Client: My target is a hemerythrin-like domain-containing protein from Hyphomonadaceae: MIALLETLELEHVAILNTLKAARMAGVHTEAGRELLVNARALIMEHLRKEDEFVYTRMHDDPEAGAVSDQFCDEMRGLAPVLNTFFDKYETSEHASEFSGELGRLLGILQKRITREEFLLYPTVRKAQTAA

My starting binder is an antibody Fv: VH: EVQLQQSGPELVQPGASVKISCKTSGYTFTSLGIHWVKQSHGKSLEWIGGIDPLRDSASYKQSFKDKATLTVDKSSSTAYMELNSLTSEDSAVYYCATPSFDYWGQGTLVTVSA VL: DILLTQSPAILSVSPGERVSFSCRASQSVMESLHWFQQRINGSPRLLIEYADILASGIPSRFSGSGSGTDFTLTINSVESEDIADYYCQQNLKYPYTFGSGTKLEIK

Computed backbone of the complex, before any changes:
């Protein structure tokens, strides 16, 4: 668990940096679209790891379960928003809207990442050391 | 487009139960979380609870634990809230919403009359 | 439970004026504070997510600021369609809670 949380924190950096690079390149370029596809893959794998190895394992924990369940519920609301965004912008058809909408998504992702690293992950770490 | 369509208004007597539906459309299959909110006339919004259909589990505000029961039917993409042992204090508009509260149902008026 | 206190209860302004809504939390909610508009006979409408992120489709005259316990919603130049009740809401911890609301009236 502790090593997993450290990996998840590194993935947060990679996700944000890849999305920022995609924003700079723009979806009017092939490089920008490739960066967006790569970011999508990073995010989806990251969410899968959280679901499988954090949320599922913490669900029944007396200290971390309630916090973990709340984050899992919020992820379920976020996942469709992410998929809709990626489906729309993995082509050049909507290039003029891309930078603004990605800026909004980056803001939301940064705030969620801060909550995970400041609230969720410390709660999970505490539950692991208390056992 | 995401849409949440709620069942119509209910006029019921004290002590009865009602079951409100919230049918969801225009989203991916895995996006099934639903939250419920109460708004009494002239008053603020009050969170009742939320349900995670993948774990088949619900979280409730403590004051609603014995009042409300949240369920989902995944095959019809419909969430339900049952309110039991109704009193005049349960008269309100009830909303369903997505977990991020970016989409809301149109509201269901429940009127409990003597 | 995290109490959200909104002030004032009623704001009455002329079109084109700048208006600010206050929300104070009884304990830190970090940036997990959101703003909603509710017009008469309407459902709540998300305006601001996470203190300062403008929701999709919301006019740029709306903005939010704050963190921790003190939060502000601002309308730079009020328009007649902004007549509504405004609520803050926190989702840092269950139970989620809403403020008591501020009614905006346009002269």

How does it sit on the target?

Consultant: It has no reliably predicted pose. All structures and binding changes here are computed, and none is measured. HC and LC mark the antibody's heavy and light chains, each numbered sequentially rather than by an antibody scheme. Every variant is built on the template, meaning the best design so far, and compared with it.

Client: Judge the variant with HC D52L and LC Y96F: does binding drop?

Consultant: Yes, it is predicted to drop. CDR-H2 trades a negative charge for a hydrophobic side chain, and CDR-L3 loses a hydroxyl while keeping its ring. Both substitutions remove hydrogen-bonding groups, but neither design is placed well enough to identify a lost contact.

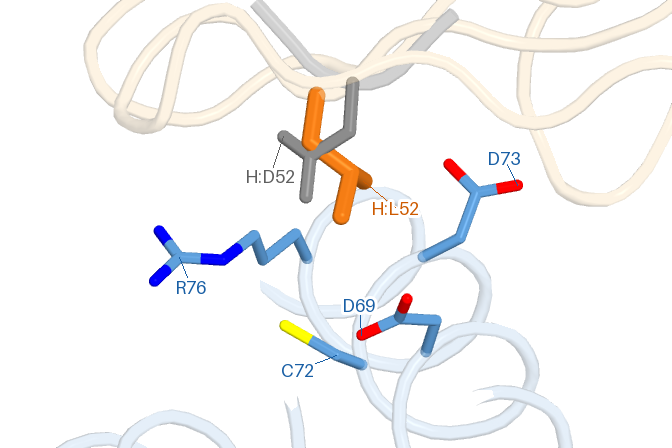
HC D52L is shown with target Asp69, Asp73 and Arg76, with the old side chain gray, the new one orange and target residues blue. In every panel, a dashed line is a polar contact in that particular model; only those that persist from model to model count as bonds in the text.

Client: What verdict would you give HC L54E with LC M30I?

Consultant: Unfavourable; predicted binding goes down. A leucine in CDR-H2 becomes acidic, and a flexible methionine in CDR-L1 becomes a stiffer, branched isoleucine. The pose stays uncertain, so contacts cannot explain the decline.

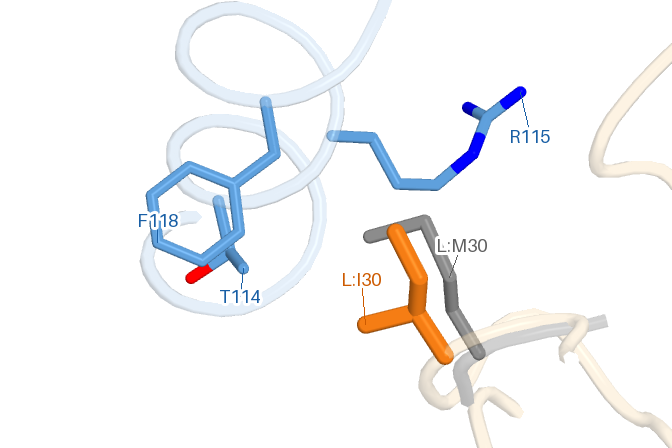
LC M30I is shown with target Thr114, Arg115 and Phe118.

Client: Do LC I53Y and LC Y94W strengthen binding?

Consultant: No, modelled binding gets weaker. Both add aromatic bulk, in CDR-L2 and CDR-L3 respectively. Large rings can bury more surface where there is room for them, but no dependable interface emerges here.

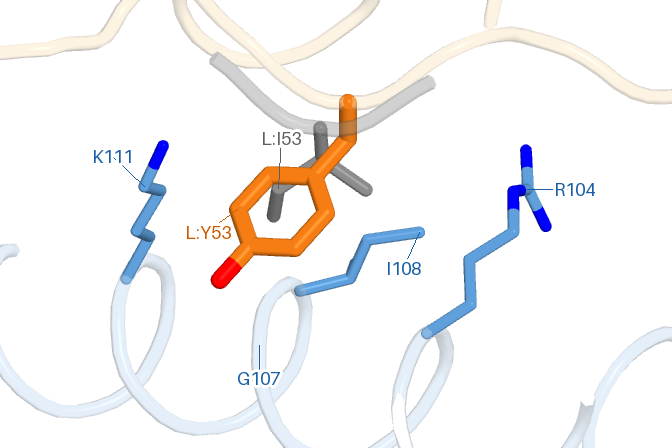
LC I53Y appears with target Arg104, Gly107, Ile108 and Lys111.

Client: Does HC R55Q with HC P99D help or hurt?

Consultant: It hurts predicted binding. CDR-H2 loses a positive charge, while CDR-H3 gains a negative one and gives up proline's backbone constraint. With the docking unresolved, the cause is unclear.

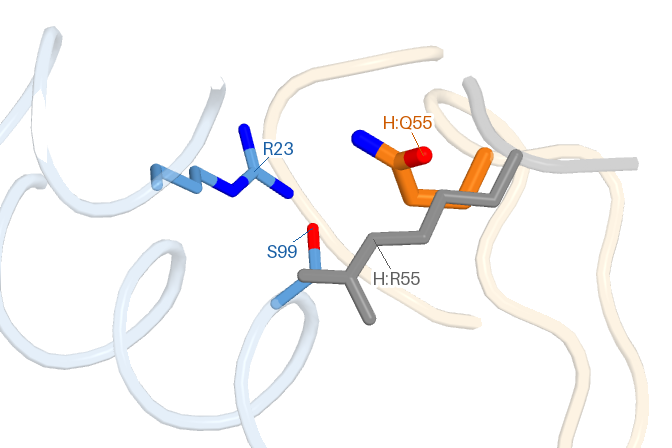
HC R55Q is shown with target Arg23 and Ser99, with the old binder superimposed on the new pose.

Client: I need a binder at least as good as the template. Does LC I53Q with LC N91P clear that bar?

Consultant: No, it is predicted to fall short. Glutamine makes a hydrophobic CDR-L2 position polar, and proline restricts the CDR-L3 backbone. There is again no trustworthy pose to interpret, and the starting design remains the template.

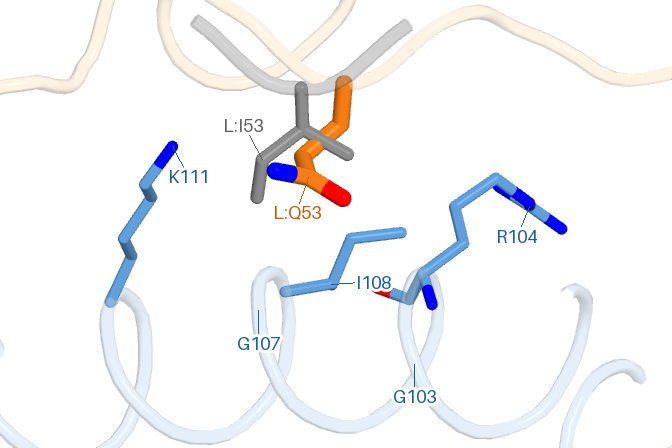
LC I53Q appears with target Arg104, Gly107, Ile108 and Lys111.

Client: Judge HC S100Q with LC L92N: does binding drop?

Consultant: No, predicted binding climbs sharply, and the antibody now has a defined pose on the target's helices. In CDR-H3, HC Gln100 hydrogen-bonds to the backbone of target Glu74 and rests against target Gly77. In CDR-L3, LC Asn92 makes backbone hydrogen bonds with target Gln70 and Arg115, plus another hydrogen bond to that arginine. Amides both donate and accept hydrogen bonds, which plausibly suits this polar surface, though neither substitution can be credited alone. Both enter the template.

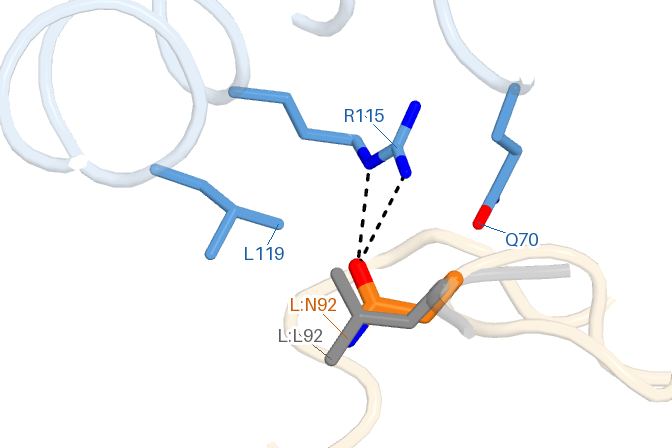
LC L92N is shown with target Gln70, Arg115 and Leu119.

Client: What is your verdict on HC S31A with HC G33W?

Consultant: Favourable; computed binding goes up. In CDR-H1, HC Gly33 has no consistent contact, whereas tryptophan lies against target Asp69, Asp73 and Arg76. HC Ser31 only grazes target Arg76 and Pro80, and alanine grazes just the arginine.

Elsewhere, HC Arg55 loses a salt bridge to target Asp69, HC Gln100 leaves target Gly77, and LC Asn91 loses a backbone hydrogen bond with target Gln70. The broad indole may more than compensate by filling empty space, but the gain belongs to the pair, and both are carried forward.

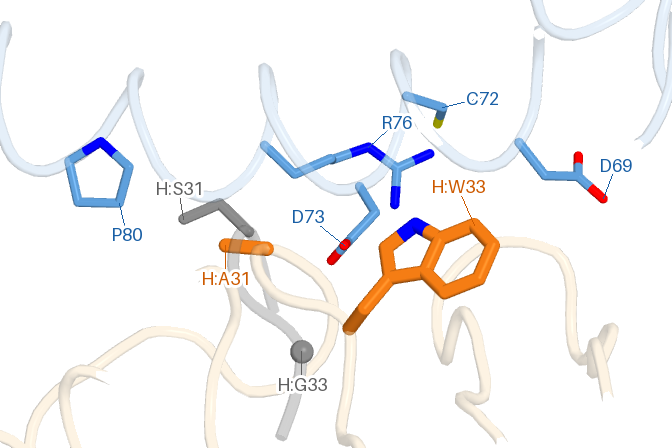
HC G33W and HC S31A appear with target Asp69, Asp73, Arg76 and Pro80.

Client: Do LC Y50L and LC A55S strengthen binding?

Consultant: No, predicted binding stays about the same, so the template stands. In CDR-L2, LC Tyr50 contacts target Ile108, Lys111 and Arg112. Leucine keeps the first two, including a backbone hydrogen bond with the lysine, but loses the packing and hydrogen bond to the arginine. LC residue 55 skims target Arg104 either way, and LC Asn91 regains its bond with target Gln70. The contact with target Arg112 seems dispensable.

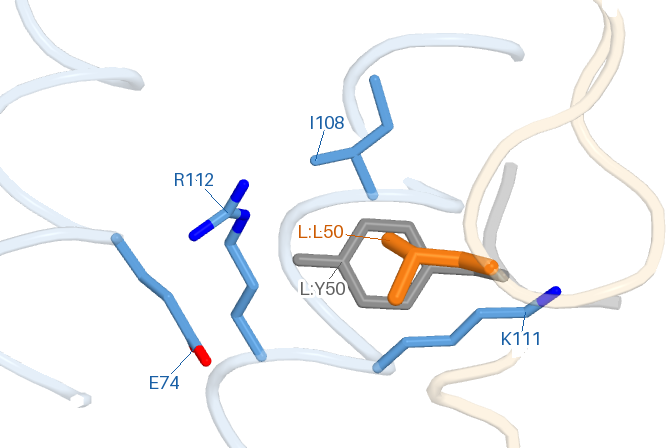
LC Y50L is shown with target Ile108, Lys111 and Arg112.

Client: Does LC Y50F with LC N91F help or hurt?

Consultant: Neither, by prediction, and the pair is not kept. LC Phe50 still engages target Lys111 and Arg112, but loses the hydrogen bond to the latter and exchanges target Ile108 for Arg115. Where LC Asn91 hardly reaches target Gln70 and Arg115, phenylalanine makes backbone hydrogen bonds with both and leans on the arginine. LC Met30 meanwhile loses its packing on that arginine, so gains and losses may cancel.

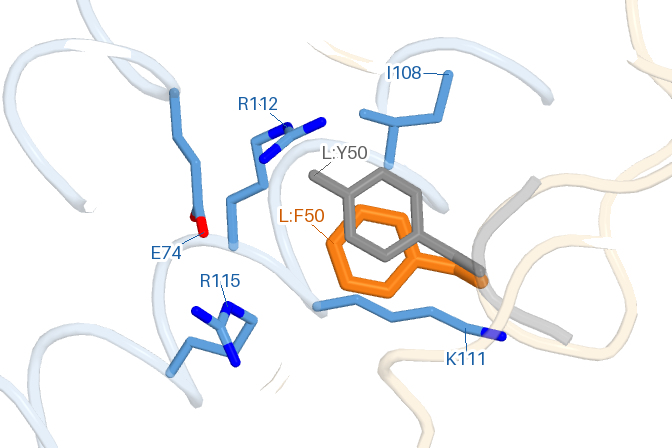
LC Y50F appears with target Ile108, Lys111, Arg112 and Arg115.

Client: Is the variant with HC W33L and HC D52R at least as good as the template?

Consultant: No, its modelled binding falls short. Of the tryptophan's partners, HC Leu33 keeps only target Asp73. Reversing the charge of HC Asp52 replaces its salt bridge to target Arg76 with one to target Asp73. HC His35 also loses its hydrogen bond to target Asp73, and HC Leu54 comes away from target Arg76. New contacts, such as HC Leu32 against target Gly77, apparently cannot make up for the looser hold around that arginine.

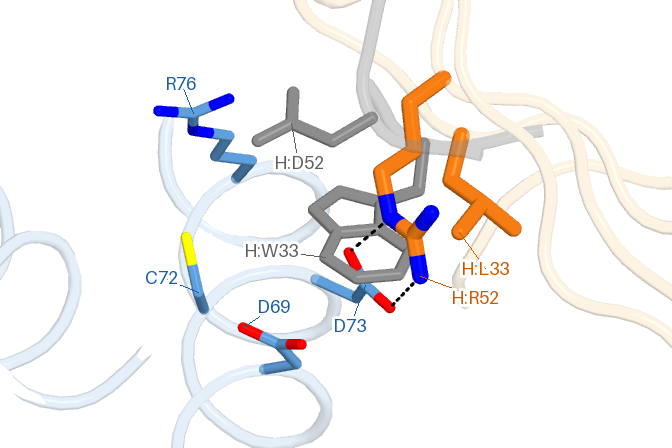
HC W33L and HC D52R are shown with target Asp69, Asp73 and Arg76.

Client: Judge HC P99N with LC N92L: does binding drop?

Consultant: Yes, it drops in the prediction. HC Pro99 sits against target Asp73 and Gly77; asparagine keeps the aspartate and bonds to its backbone, but loses the glycine. Restoring LC Leu92 preserves the backbone hydrogen bonds and adds contact with target Leu119, but gives up the additional hydrogen bond to target Arg115. LC Met30 also leaves that arginine. This suggests a polar partner suits it, although the heavy-chain substitution could contribute too.

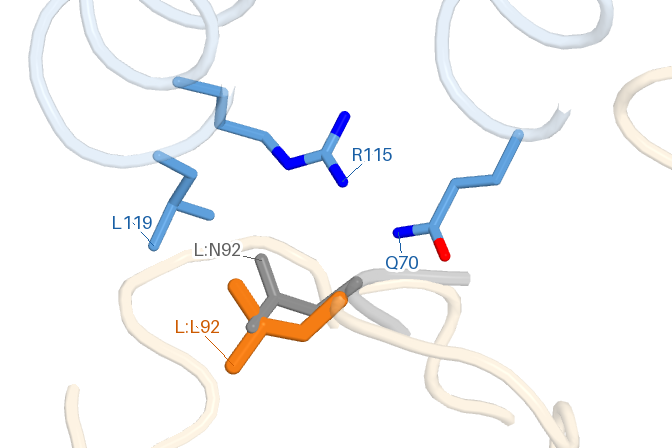
LC N92L appears with target Gln70, Arg115 and Leu119.

Client: What verdict would you give HC Q100E with LC Y50D?

Consultant: Strongly unfavourable; predicted binding falls steeply, and no reliable pose remains. In the template, HC Gln100 brushes target Glu74 and Arg112, while LC Tyr50 covers target Ile108, Lys111 and Arg112. Acids might look attractive near those basic residues. However, a short, charged aspartate probably cannot supply the packing that tyrosine, leucine and phenylalanine do, and the new glutamate may repel target Glu74.

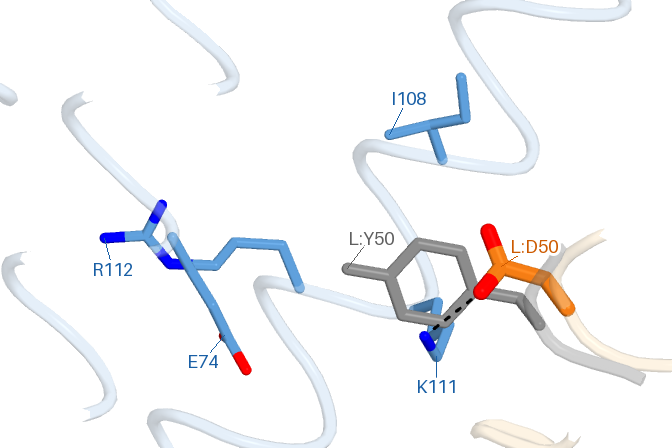
LC Y50D is shown with target Glu74, Ile108, Lys111 and Arg112.

Client: Do HC A31M and LC A55L strengthen binding?

Consultant: No, computed binding is about level, and neither is retained. HC Met31 adds a glancing contact with target Pro80 to alanine's faint one with target Arg76. LC Leu55, like alanine, only skims target Arg104. Both positions seem to lie at the rim, where extra bulk buries little.

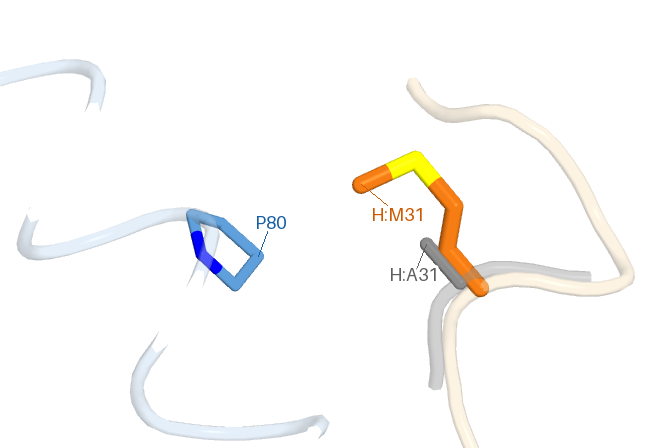
HC A31M appears with target Pro80.

Client: Does LC D52T with LC I53S help or hurt?

Consultant: It hurts modelled binding. LC Asp52 forms a salt bridge with target Lys111, which threonine reduces to a hydrogen bond. LC Ile53 nestles among target Arg104, Gly107, Ile108 and Lys111, while serine reaches only the isoleucine. Framework residue LC Glu49 also loses its salt bridge to target Arg104. This patch probably needs both acids for its charged tips and a hydrophobic side chain for the carbon chains beneath them.

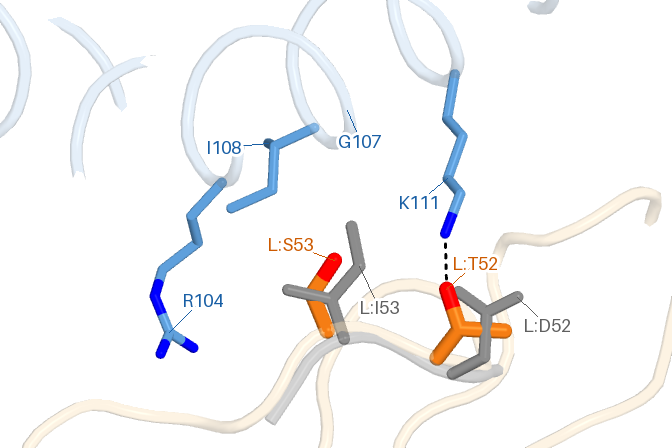
LC I53S and LC D52T are shown with target Arg104, Gly107, Ile108 and Lys111.

Client: Does HC S57H with HC P99F meet the bar set by the template?

Consultant: Yes, it roughly matches it in predicted binding, without replacing it. HC Ser57 scarcely meets target His59, whereas histidine packs against it and forms a hydrogen bond. HC Phe99 keeps proline's contact with target Asp73 and swaps target Gly77 for Glu74. The contacts do not show why the added bond brings no net gain.

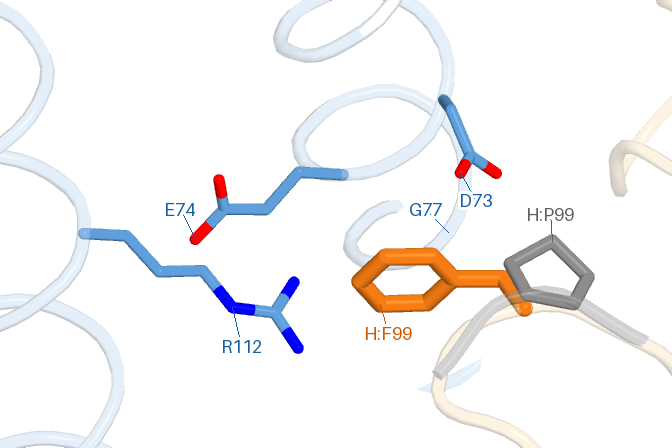
HC P99F appears with target Asp73, Glu74, Gly77 and Arg112.

Client: Judge HC P53T with LC M30F: does binding drop?

Consultant: No, it is predicted to climb, and both join the template. LC Met30 lies against target Arg115 and Leu119, while phenylalanine pairs that arginine with target Phe118. A flat ring plausibly suits these cationic and aromatic neighbours. HC residue 53 makes no lasting contact as proline or threonine, but nearby HC Ser57 gains a hydrogen bond to target His59, so an adjustment of CDR-H2 may also contribute.

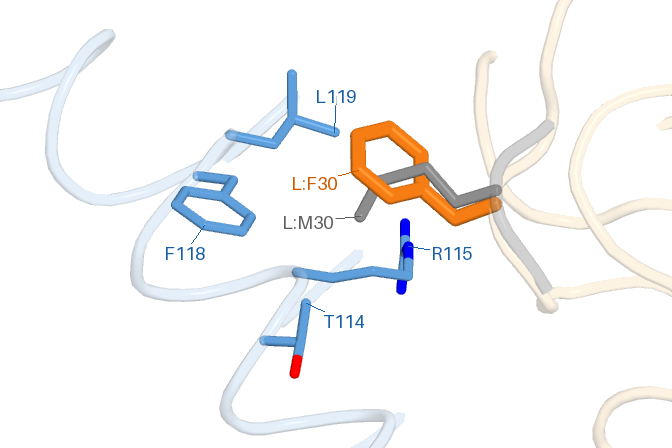
LC M30F is shown with target Arg115, Phe118 and Leu119.

Client: Which design is best overall?

Consultant: That variant, which carries HC S31A, G33W, P53T and S100Q with LC M30F and L92N. Its predicted binding is far better than the starting design's, with moderate confidence in the interface. Its sequence is: VH: EVQLQQSGPELVQPGASVKISCKTSGYTFTALWIHWVKQSHGKSLEWIGGIDTLRDSASYKQSFKDKATLTVDKSSSTAYMELNSLTSEDSAVYYCATPQFDYWGQGTLVTVSA VL: DILLTQSPAILSVSPGERVSFSCRASQSVFESLHWFQQRINGSPRLLIEYADILASGIPSRFSGSGSGTDFTLTINSVESEDIADYYCQQNNKYPYTFGSGTKLEIK

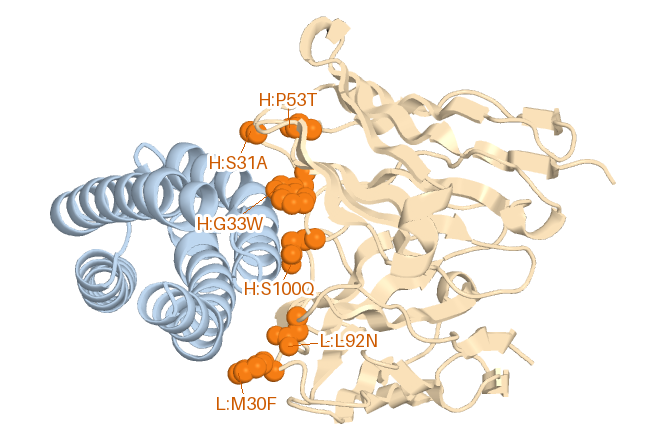
The whole final complex is shown with the target pale blue, the binder pale orange and side chains that differ from the start as orange spheres.

Client: What does this target want from a binder?

Consultant: The predictions favor a grip on two helical patches, though paired substitutions leave each residue's share uncertain. Around target Asp69, Asp73 and Arg76, they favor a broad aromatic at HC 33 and an acid at HC 52. HC His35 and LC Tyr96 add hydrogen bonds to target Asp73, and a nonpolar residue at HC 99 packs against it.

Along target Arg104 to Phe118, they favor acids at LC 31, 49 and 52 for salt bridges, hydrophobic packing at LC 50 and 53, an aromatic at LC 30 and an amide at LC 92. HC 31 and LC 55 appear tolerant.

They argue against shrinking HC Trp33 while reversing the charge of HC Asp52, replacing LC Asp52 and Ile53 with small polar residues, or placing acids at both HC 100 and LC 50. Charge seems to suit this target where it meets an opposite partner and leaves the neighbouring packing intact.